Q: The target is a MalT-like TPR region domain-containing protein from Cytophagales, and the binder is a 66-residue minibinder.

Target sequence: MNTDVQNYLQQAKQFRQNNDYNASLNILNQAYNVCAKNDYASLGKIYAFFGQIERDQQALNKALLMYNKALGEFRKISDNVKVTHTVRHIADLHQALGQHHIAEENYQMVLTSYRKSEETAGLDLANALRGFALLQEGLGNNTAAKNAWTEARAIYLSADIQAGVEECDGHLVKL

Starting binder, the first current lead: MRRELSSFMKSKLRNPDARGILRSIARSSGLLSSSSSSEEEEEEALESVLSSFSEKDLEKFQLLFE

Computed backbone of the complex, before any changes:
Amino acid sequence: MNTDVQNYLQQAKQFRQNNDYNASLNILNQAYNVCAKNDYASLGKIYAFFGQIERDQQALNKALLMYNKALGEFRKISDNVKVTHTVRHIADLHQALGQHHIAEENYQMVLTSYRKSEETAGLDLANALRGFALLQEGLGNNTAAKNAWTEARAIYLSADIQAGVEECDGHLVKL
Amino acid sequence: MRRELSSFMKSKLRNPDARGILRSIARSSGLLSSSSSSEEEEEEALESVLSSFSEKDLEKFQLLFE
Repeated sequence: MNTDVQNYLQQAKQFRQNNDYNASLNILNQAYNVCAKNDYASLGKIYAFFGQIERDQQALNKALLMYNKALGEFRKISDNVKVTHTVRHIADLHQALGQHHIAEENYQMVLTSYRKSEETAGLDLANALRGFALLQEGLGNNTAAKNAWTEARAIYLSADIQAGVEECDGHLVKL
Repeated sequence: MRRELSSFMKSKLRNPDARGILRSIARSSGLLSSSSSSEEEEEEALESVLSSFSEKDLEKFQLLFE
């Protein structure tokens, strides 16, 4: 990976954390401009980061476009971890757009992929379970939602992510 | 004790995903009722939840949006 691209991505992350989306997007454009066209791993990360910025700003359709581009790049290198993580973001966006059937299909692919892994997905699985649980609640599937919140809660607890544990508990008490 | 909201915390109050998590926490901790609340009451509750996070908890909170 080009060290200039790595440095730009780190700077974009810092700008995003400070809600400076214009600076983050400008740095991402610089990363894109210096990125080799056959550096699929870096291109995928750049597109995914564009997707995150657009999602933060509620530009849901632009975020979907960027994450679909990221997905295409990660598939070129058969990076199943990044493919699965990208599909989870796509599922989250479809849910936010009210496209619940597409969201459910994507969440099911994500959960199946993480469960086939010999290595635990950890936080990524918990975040996917969270999105899936919210979707199932909205569809009235309370048993599926309860199971997903319970599994997510265990992961957040083991990672000492108290906000995740508390959110899960808040939903479980109502189910 | 009252804690000033950092730029990072303020950005989370504008993020709908983050607000959803904070709202759930506020309800489960009794800071916000499950019935209707004014926008001002909700904002105060969400700010209170955020202000109660340690710096370590705040850093880990960001991981929920990765």

Structures here are computed, and so is every verdict that a change strengthens, weakens or preserves binding; none of it is measured.

The first variant combines Arg14Asn on binder helix 1 with Ser28Asn on helix 2. Arg14 has no steady target contact, and Ser28 only grazes the target's Glu166 and Gly170. Do the changes help or hurt binding?

A: Neither, by prediction; the variant ranks about level, and the starting design remains the current lead. Asn14 still touches nothing steadily, while Asn28 grazes Glu166, Asp169 and Gly170. Both positions probably sit too loosely against the target for a modest polar swap to matter.

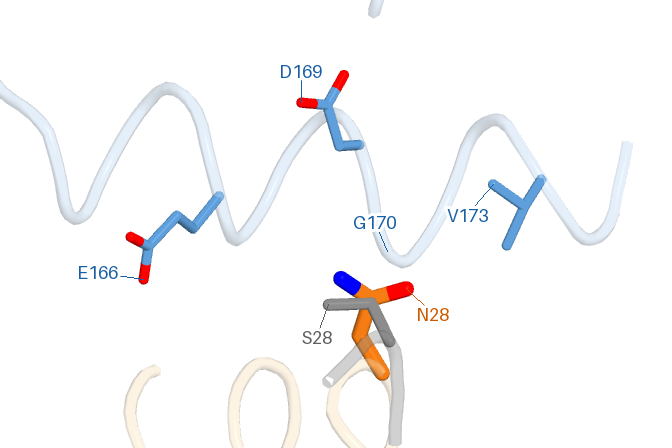
Close-up of Ser28Asn, with the old side chain gray, the new one orange and the target's Glu166, Asp169, Gly170 and Val173 blue. Only one of the repeated predictions is pictured each time, with dashes for its possible hydrogen bonds; the description keeps to bonds found in a majority of the models.

Q: Next, Asp57Glu and Phe65Gln on helix 4, plus Glu66Gln in the loop after it. Asp57 and Phe65 make only light contact, with target Gln162 and with Arg16 and Gln52. Glu66 forms a salt bridge with target Arg16, and its backbone hydrogen-bonds to His85 and Arg88. Should I prioritize this variant?

A: No, deprioritize it; predicted binding falls, and the lead stays. Gln65 gains a backbone hydrogen bond to Arg16, but Gln66 keeps only the one to Arg88. Gln66 is neutral, so it cannot form the salt bridge with Arg16, a likely part of the loss, though the three changes aren't separated.

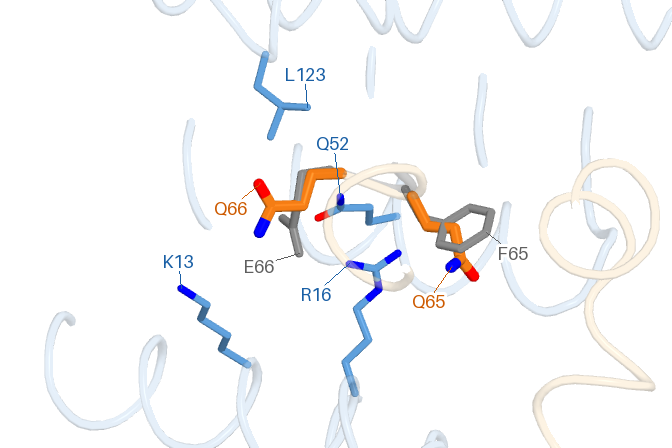
Close-up of Glu66Gln and Phe65Gln with the target's Lys13, Arg16, Gln52 and Leu123.

Q: What about Pro16Asn and Ser28Gln on helix 2, with Gln62Tyr on helix 4? Pro16 rests against target Gln58, Ser28 is the same light contact as before, and Gln62 grazes Arg16 and Gln17. Any binding benefit?

A: None; the prediction makes it a liability, and the lead is unchanged. Asn16 still rests on Gln58 and Gln28 now sits firmly against Gly170, but Tyr62 has no steady contact. These shifts don't clearly explain the drop.

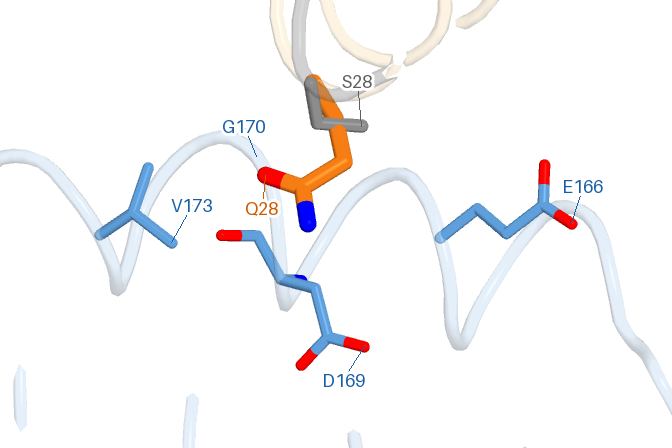
Close-up of Ser28Gln with the target's Glu166, Asp169, Gly170 and Val173.

Q: Now Asp17Arg on helix 2 and Leu63Glu on helix 4. Asp17 forms a salt bridge with target Arg55; Leu63 packs against Leu123 and its backbone hydrogen-bonds to Asn127. Is this variant an improvement or a regression over the current lead?

A: A large regression, by prediction, so the lead holds. The model no longer settles on a way for the binder to dock, leaving no new contacts to read. Arg17 would bring positive charge towards Arg55, and Glu63 would put a charge where a greasy side chain had packed; either could plausibly be costly.

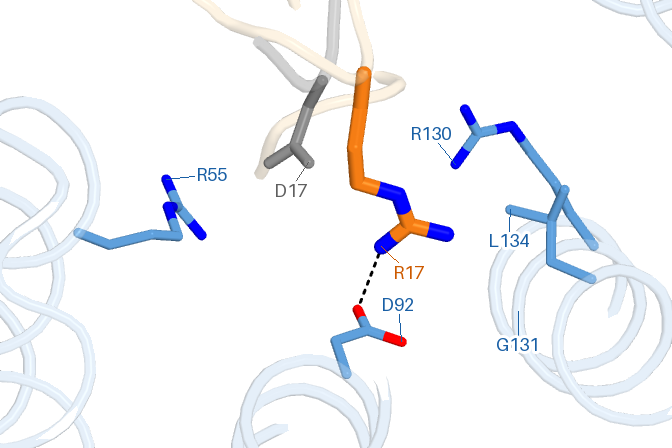
Close-up of Asp17Arg with the target's Arg55, Asp92, Arg130, Gly131 and Leu134.

Q: Pro16Val and Ile21Phe on helix 2, with Phe65Tyr on helix 4, come next. Pro16 rests on target Gln58, Ile21 packs against Arg130 and Glu167, and Phe65 lightly touches Arg16 and Gln52. Help or hurt?

A: They hurt, and badly, according to the prediction; the lead stays. Again no dependable docking emerges. Phenylalanine is bulkier than isoleucine and may not fit at position 21, but the three changes can't be told apart.

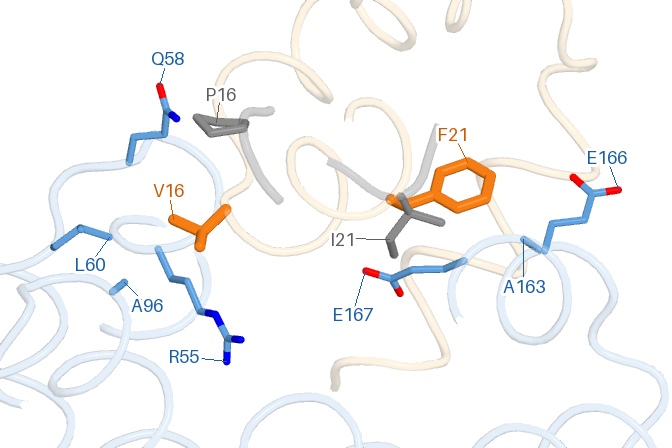
Close-up of Ile21Phe and Pro16Val with the target's Arg55, Gln58, Leu60, Ala96, Ala163, Glu166 and Glu167.

Q: Should I prioritize Asp17Ala with Ile21Lys, both on helix 2? They replace the salt bridge to target Arg55 and the packing on Arg130 and Glu167.

A: No, deprioritize it; predicted binding falls steeply, and the lead is kept. The docked arrangement is lost once more. Alanine cannot pair with Arg55, and lysine puts a charge near Arg130 in place of a greasy side chain, so both changes are suspects.

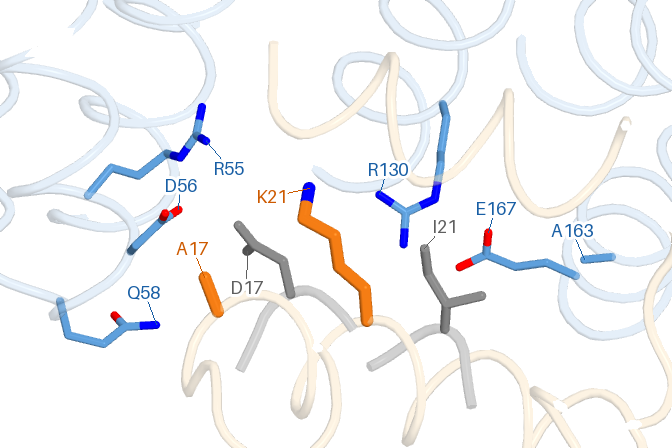
Close-up of Ile21Lys and Asp17Ala with the target's Arg55, Asp56, Gln58, Arg130, Ala163 and Glu167.

Q: Ile21Asn on helix 2 is paired with Phe53Arg in the loop before helix 4. Ile21 has the packing just described, and Phe53 packs against target Ala163. Any benefit?

A: None; it is predicted to be a serious liability, and the lead stands. No reliable docking is found. Both changes swap a greasy side chain for a polar or charged one, which probably weakens packing, though neither can be blamed alone.

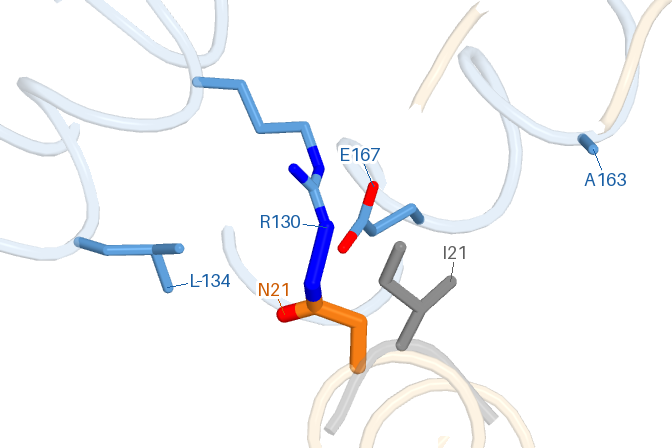
Close-up of Ile21Asn with the target's Arg130, Leu134, Ala163 and Glu167.

Q: Phe8Met on helix 1, Gln62Met on helix 4 and Glu66Asn in the end loop: Phe8 grazes target Gln17, Gln62 grazes Arg16 and Gln17, and Glu66 has its salt bridge with Arg16 and backbone bonds to His85 and Arg88. Improvement or regression?

A: Neither; it is predicted to perform on par, so the lead doesn't change. Met8 packs against Gln17 and Asn19, Met62 touches nothing steadily, and Asn66 keeps only the backbone bond to Arg88. The better packing at position 8 may offset the lost salt bridge.

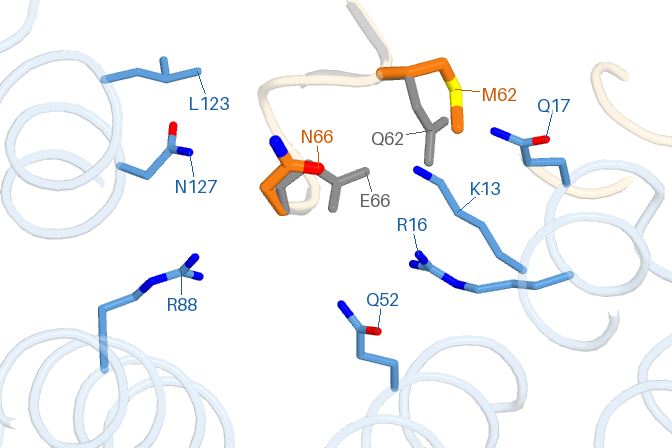
Close-up of Glu66Asn and Gln62Met with the target's Lys13, Arg16, Gln17, Gln52, Arg88, Leu123 and Asn127.

Q: Asp17Tyr on helix 2 joins Lys60Val and Leu64Gly on helix 4. Asp17 pairs with target Arg55. Lys60 forms a salt bridge with Asp160, hydrogen-bonds to the backbone of Ala159 and Asp160, and packs on Asp160 and Ile161. Leu64 packs among Tyr156, Ile161, Ala163 and Gly164. Help or hurt?

A: They hurt, with a large predicted loss, and the lead remains. The binder shifts on the target. Tyr17 packs on Arg55, Val60 on Leu123 and Ile161, and Gly64 offers only a backbone hydrogen bond to Arg88. Ile21 loses its packing on Arg130 and Glu167. Valine cannot replace lysine's charge, nor glycine leucine's bulk, which probably contributes.

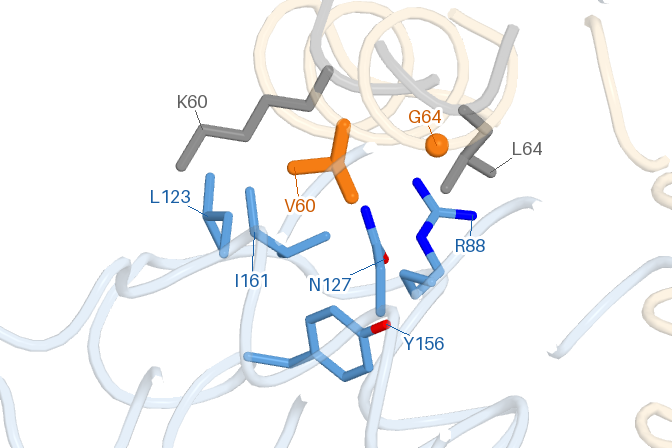
Close-up of Lys60Val and Leu64Gly, the old binder laid onto the new pose, with the target's Arg88, Leu123, Asn127, Tyr156 and Ile161.

Q: Should I prioritize Asp17Met on helix 2 with Phe61Val on helix 4? Asp17 has the Arg55 salt bridge, and Phe61 packs against target Ala163.

A: No particular reason; predicted binding is about unchanged, and the starting design is still the lead. Met17 packs on Arg55 and Asp56, while Val61 only grazes Ala163. Ile21 loses its packing on Arg130 and Glu167, but Phe53 gains packing on Gln162 and Glu166. New packing may make up for the lost charge pair.

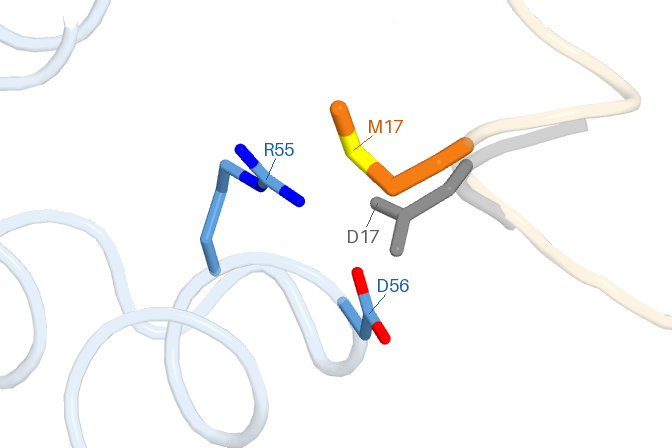
Close-up of Asp17Met, the old binder laid onto the new pose, with the target's Arg55 and Asp56.

Q: A single change, Leu64Ile on helix 4. Leu64 packs against target Tyr156, Ile161, Ala163 and Gly164. Any benefit?

A: Yes, a predicted benefit, and this variant becomes the current lead. Ile64 packs on Arg130, Ile161 and Ala163, and its backbone hydrogen-bonds to Asn127. Asp17 now pairs with Arg130 instead of Arg55. The change alone earns the credit, but contacts are traded rather than simply added, so they don't fully explain it.

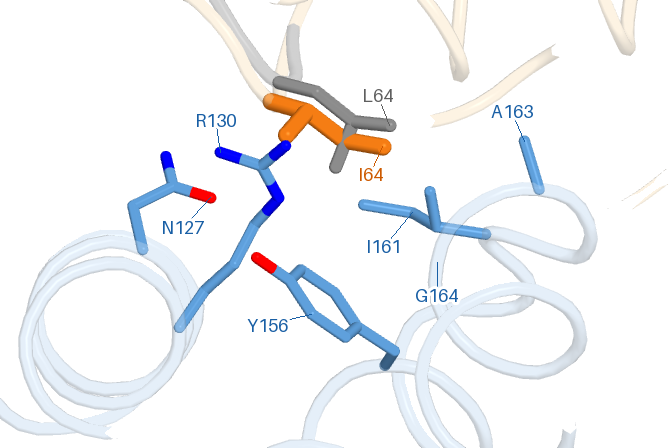
Close-up of Leu64Ile with the target's Asn127, Arg130, Tyr156, Ile161, Ala163 and Gly164.

Q: On that new lead, Ser11Ala on helix 1 and Glu66Asp in the end loop. Ser11 grazes target Asn19. Glu66 forms a salt bridge with Arg16, hydrogen-bonds to Gln52, and makes backbone bonds to His85, Arg88 and His89. Improvement or regression?

A: A predicted improvement, and it takes over as the current lead. Ala11 grazes Asn19 and Tyr21; Asp66 shows only a backbone bond to Arg88; Ser28 gains a hydrogen bond to Glu166. Position 66 has fewer contacts than before, so the contacts don't account for the gain, and neither change can claim it.

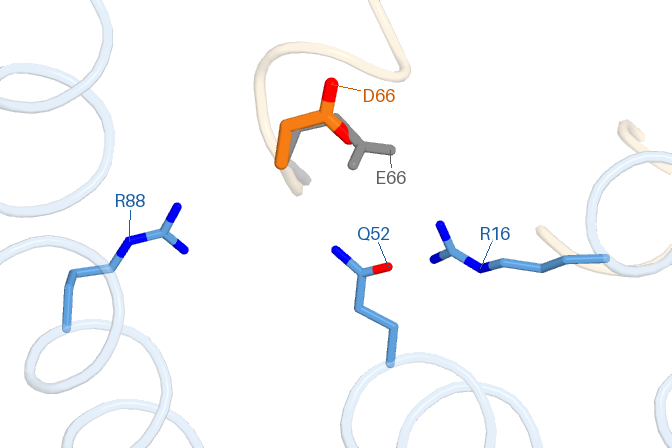
Close-up of Glu66Asp with the target's Arg16, Gln52 and Arg88.

Q: Asp17Glu alone, on helix 2. In this lead, Asp17 forms its salt bridge with target Arg130. Does the change help or hurt?

A: It hurts, by prediction, so the lead stays. Glu17 keeps the negative charge but pairs with Arg55. Ser24 gains a hydrogen bond to His171, while Ile21 loses packing on Ala163 and Ser28 its bond to Glu166. With gains and losses mixed, the cause is unclear.

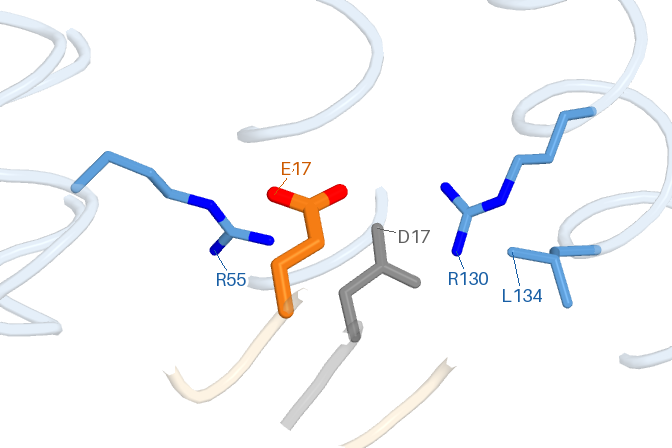
Close-up of Asp17Glu with the target's Arg55, Arg130 and Leu134.

Q: Asp17Glu again, now with Ser29Arg on helix 2 and Ile64Leu on helix 4. Asp17 pairs with target Arg130, Ser29 has no steady contact, and Ile64 packs on Arg130, Ile161 and Ala163 with a backbone bond to Asn127. Should I prioritize it?

A: Yes, prioritize it; predicted binding rises, and this is the new lead. Glu17 pairs with Arg55, Arg29 forms a salt bridge with Glu166, and Leu64 packs on Tyr156, Ala163 and Gly164. Ser24 now hydrogen-bonds to the backbone of Glu167 and His171. Arg29's opposite charge to Glu166 is a likely contributor, but its share and Leu64's aren't separated.

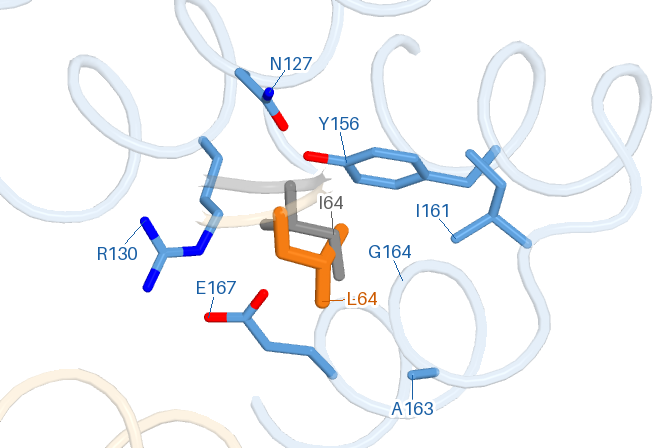
Close-up of Ile64Leu with the target's Asn127, Arg130, Tyr156, Ile161, Ala163, Gly164 and Glu167.

Q: Lys12Arg on helix 1 and Ser24Gly on helix 2. Lys12 grazes target Asn19; Ser24 packs on Glu167 and has those two backbone-directed hydrogen bonds. Any benefit?

A: None; it is predicted to be a heavy liability, and the lead holds. Arg12 has no steady contact, and Gly24 merely grazes Glu166, Glu167 and Gly170. Glycine has no side chain to make serine's hydrogen bonds, probably part of the cost.

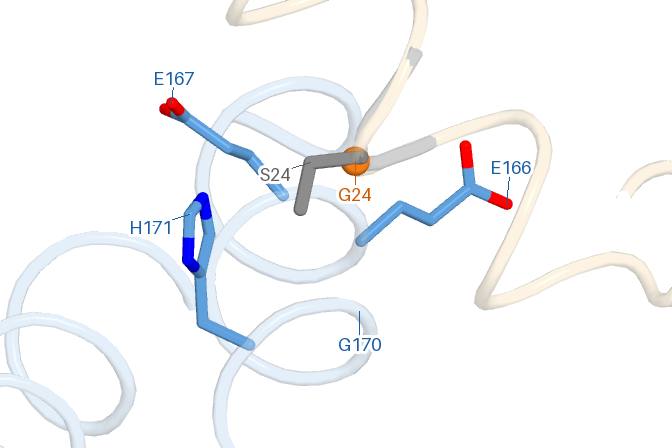
Close-up of Ser24Gly with the target's Glu166, Glu167, Gly170 and His171.

Q: Glu17Ala and Ser24Asp on helix 2, with Phe53Tyr in the loop. Glu17 pairs with target Arg55, Ser24 has the contacts just described, and Phe53 grazes Ala163. Improvement or regression?

A: A large regression, by prediction; the lead is unchanged. Ala17 touches nothing steadily. Asp24 packs on Glu167 and His171 and hydrogen-bonds to His171, but its charge lies close to Glu167's. Tyr53 packs on Ala163 and bonds to Glu166. The lost salt bridge and the like charges probably outweigh those gains.

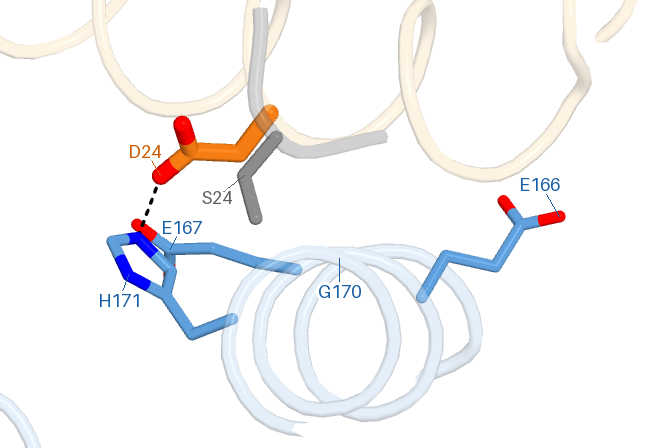
Close-up of Ser24Asp with the target's Glu166, Glu167, Gly170 and His171.

Q: Arg27Gln and Arg29Tyr, both on helix 2. Arg27 packs on target Gly170 and Val173, despite lying near the like-charged Lys174; Arg29 has its salt bridge with Glu166. Help or hurt?

A: They hurt, with a large predicted loss, so the lead stays. Gln27 only grazes Lys174. Tyr29 packs on and hydrogen-bonds to Glu166, but being neutral it cannot restore the salt bridge. Ser24 also loses its bonds to the backbone of Glu167 and His171. The two changes aren't separated.

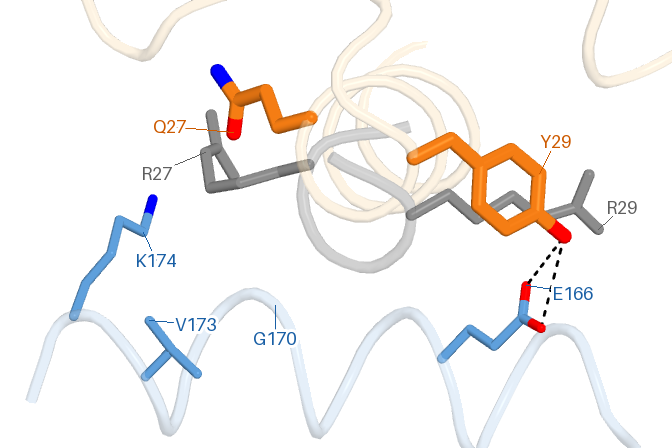
Close-up of Arg27Gln and Arg29Tyr with the target's Glu166, Gly170, Val173 and Lys174.

Q: Which design finishes best?

A: The variant with Asp17Glu, Ser29Arg and Ile64Leu, predicted to bind far better than the start. It differs from the start by Ser11Ala, Asp17Glu, Ser29Arg and Glu66Asp; position 64 is leucine again.

Final binder: MRRELSSFMKAKLRNPEARGILRSIARSRGLLSSSSSSEEEEEEALESVLSSFSEKDLEKFQLLFD

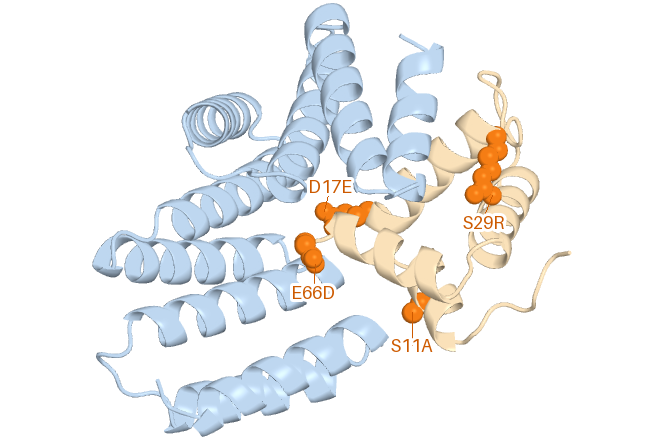
The whole final complex, target pale blue and binder pale orange, with side chains that differ from the start as orange spheres.

Q: So what does this target want from a binder?

A: The predictions favor a greasy core flanked by matched charges. In the core, Ile21 packs on target Arg130 and Glu167, and every replacement tried there coincides with a large loss, always alongside other changes. Position 64 favors a branched greasy side chain: isoleucine helps in one background, leucine features in the final lead, and glycine appears only in a failing combination. Leu63 and Phe53 are also best left greasy, on thinner evidence.

Around that core, an acid at position 17 can pair with Arg55 or Arg130. Arginine, alanine and tyrosine there all accompany large losses, yet methionine holds level in one combination, so the charge isn't strictly required. Lys60 suits Asp160, and Arg29 suits Glu166. At position 66, aspartate sits in the final lead and pairs with Arg16; neutral replacements range from level to worse.

Ser24 should stay small and able to hydrogen-bond: both glycine and aspartate coincide with large losses. Avoid polar or bulky replacements at Ile21, positive charge facing Arg55, and added negative charge beside Glu167. Because most changes arrive in groups, these are leanings to test one at a time, not rules.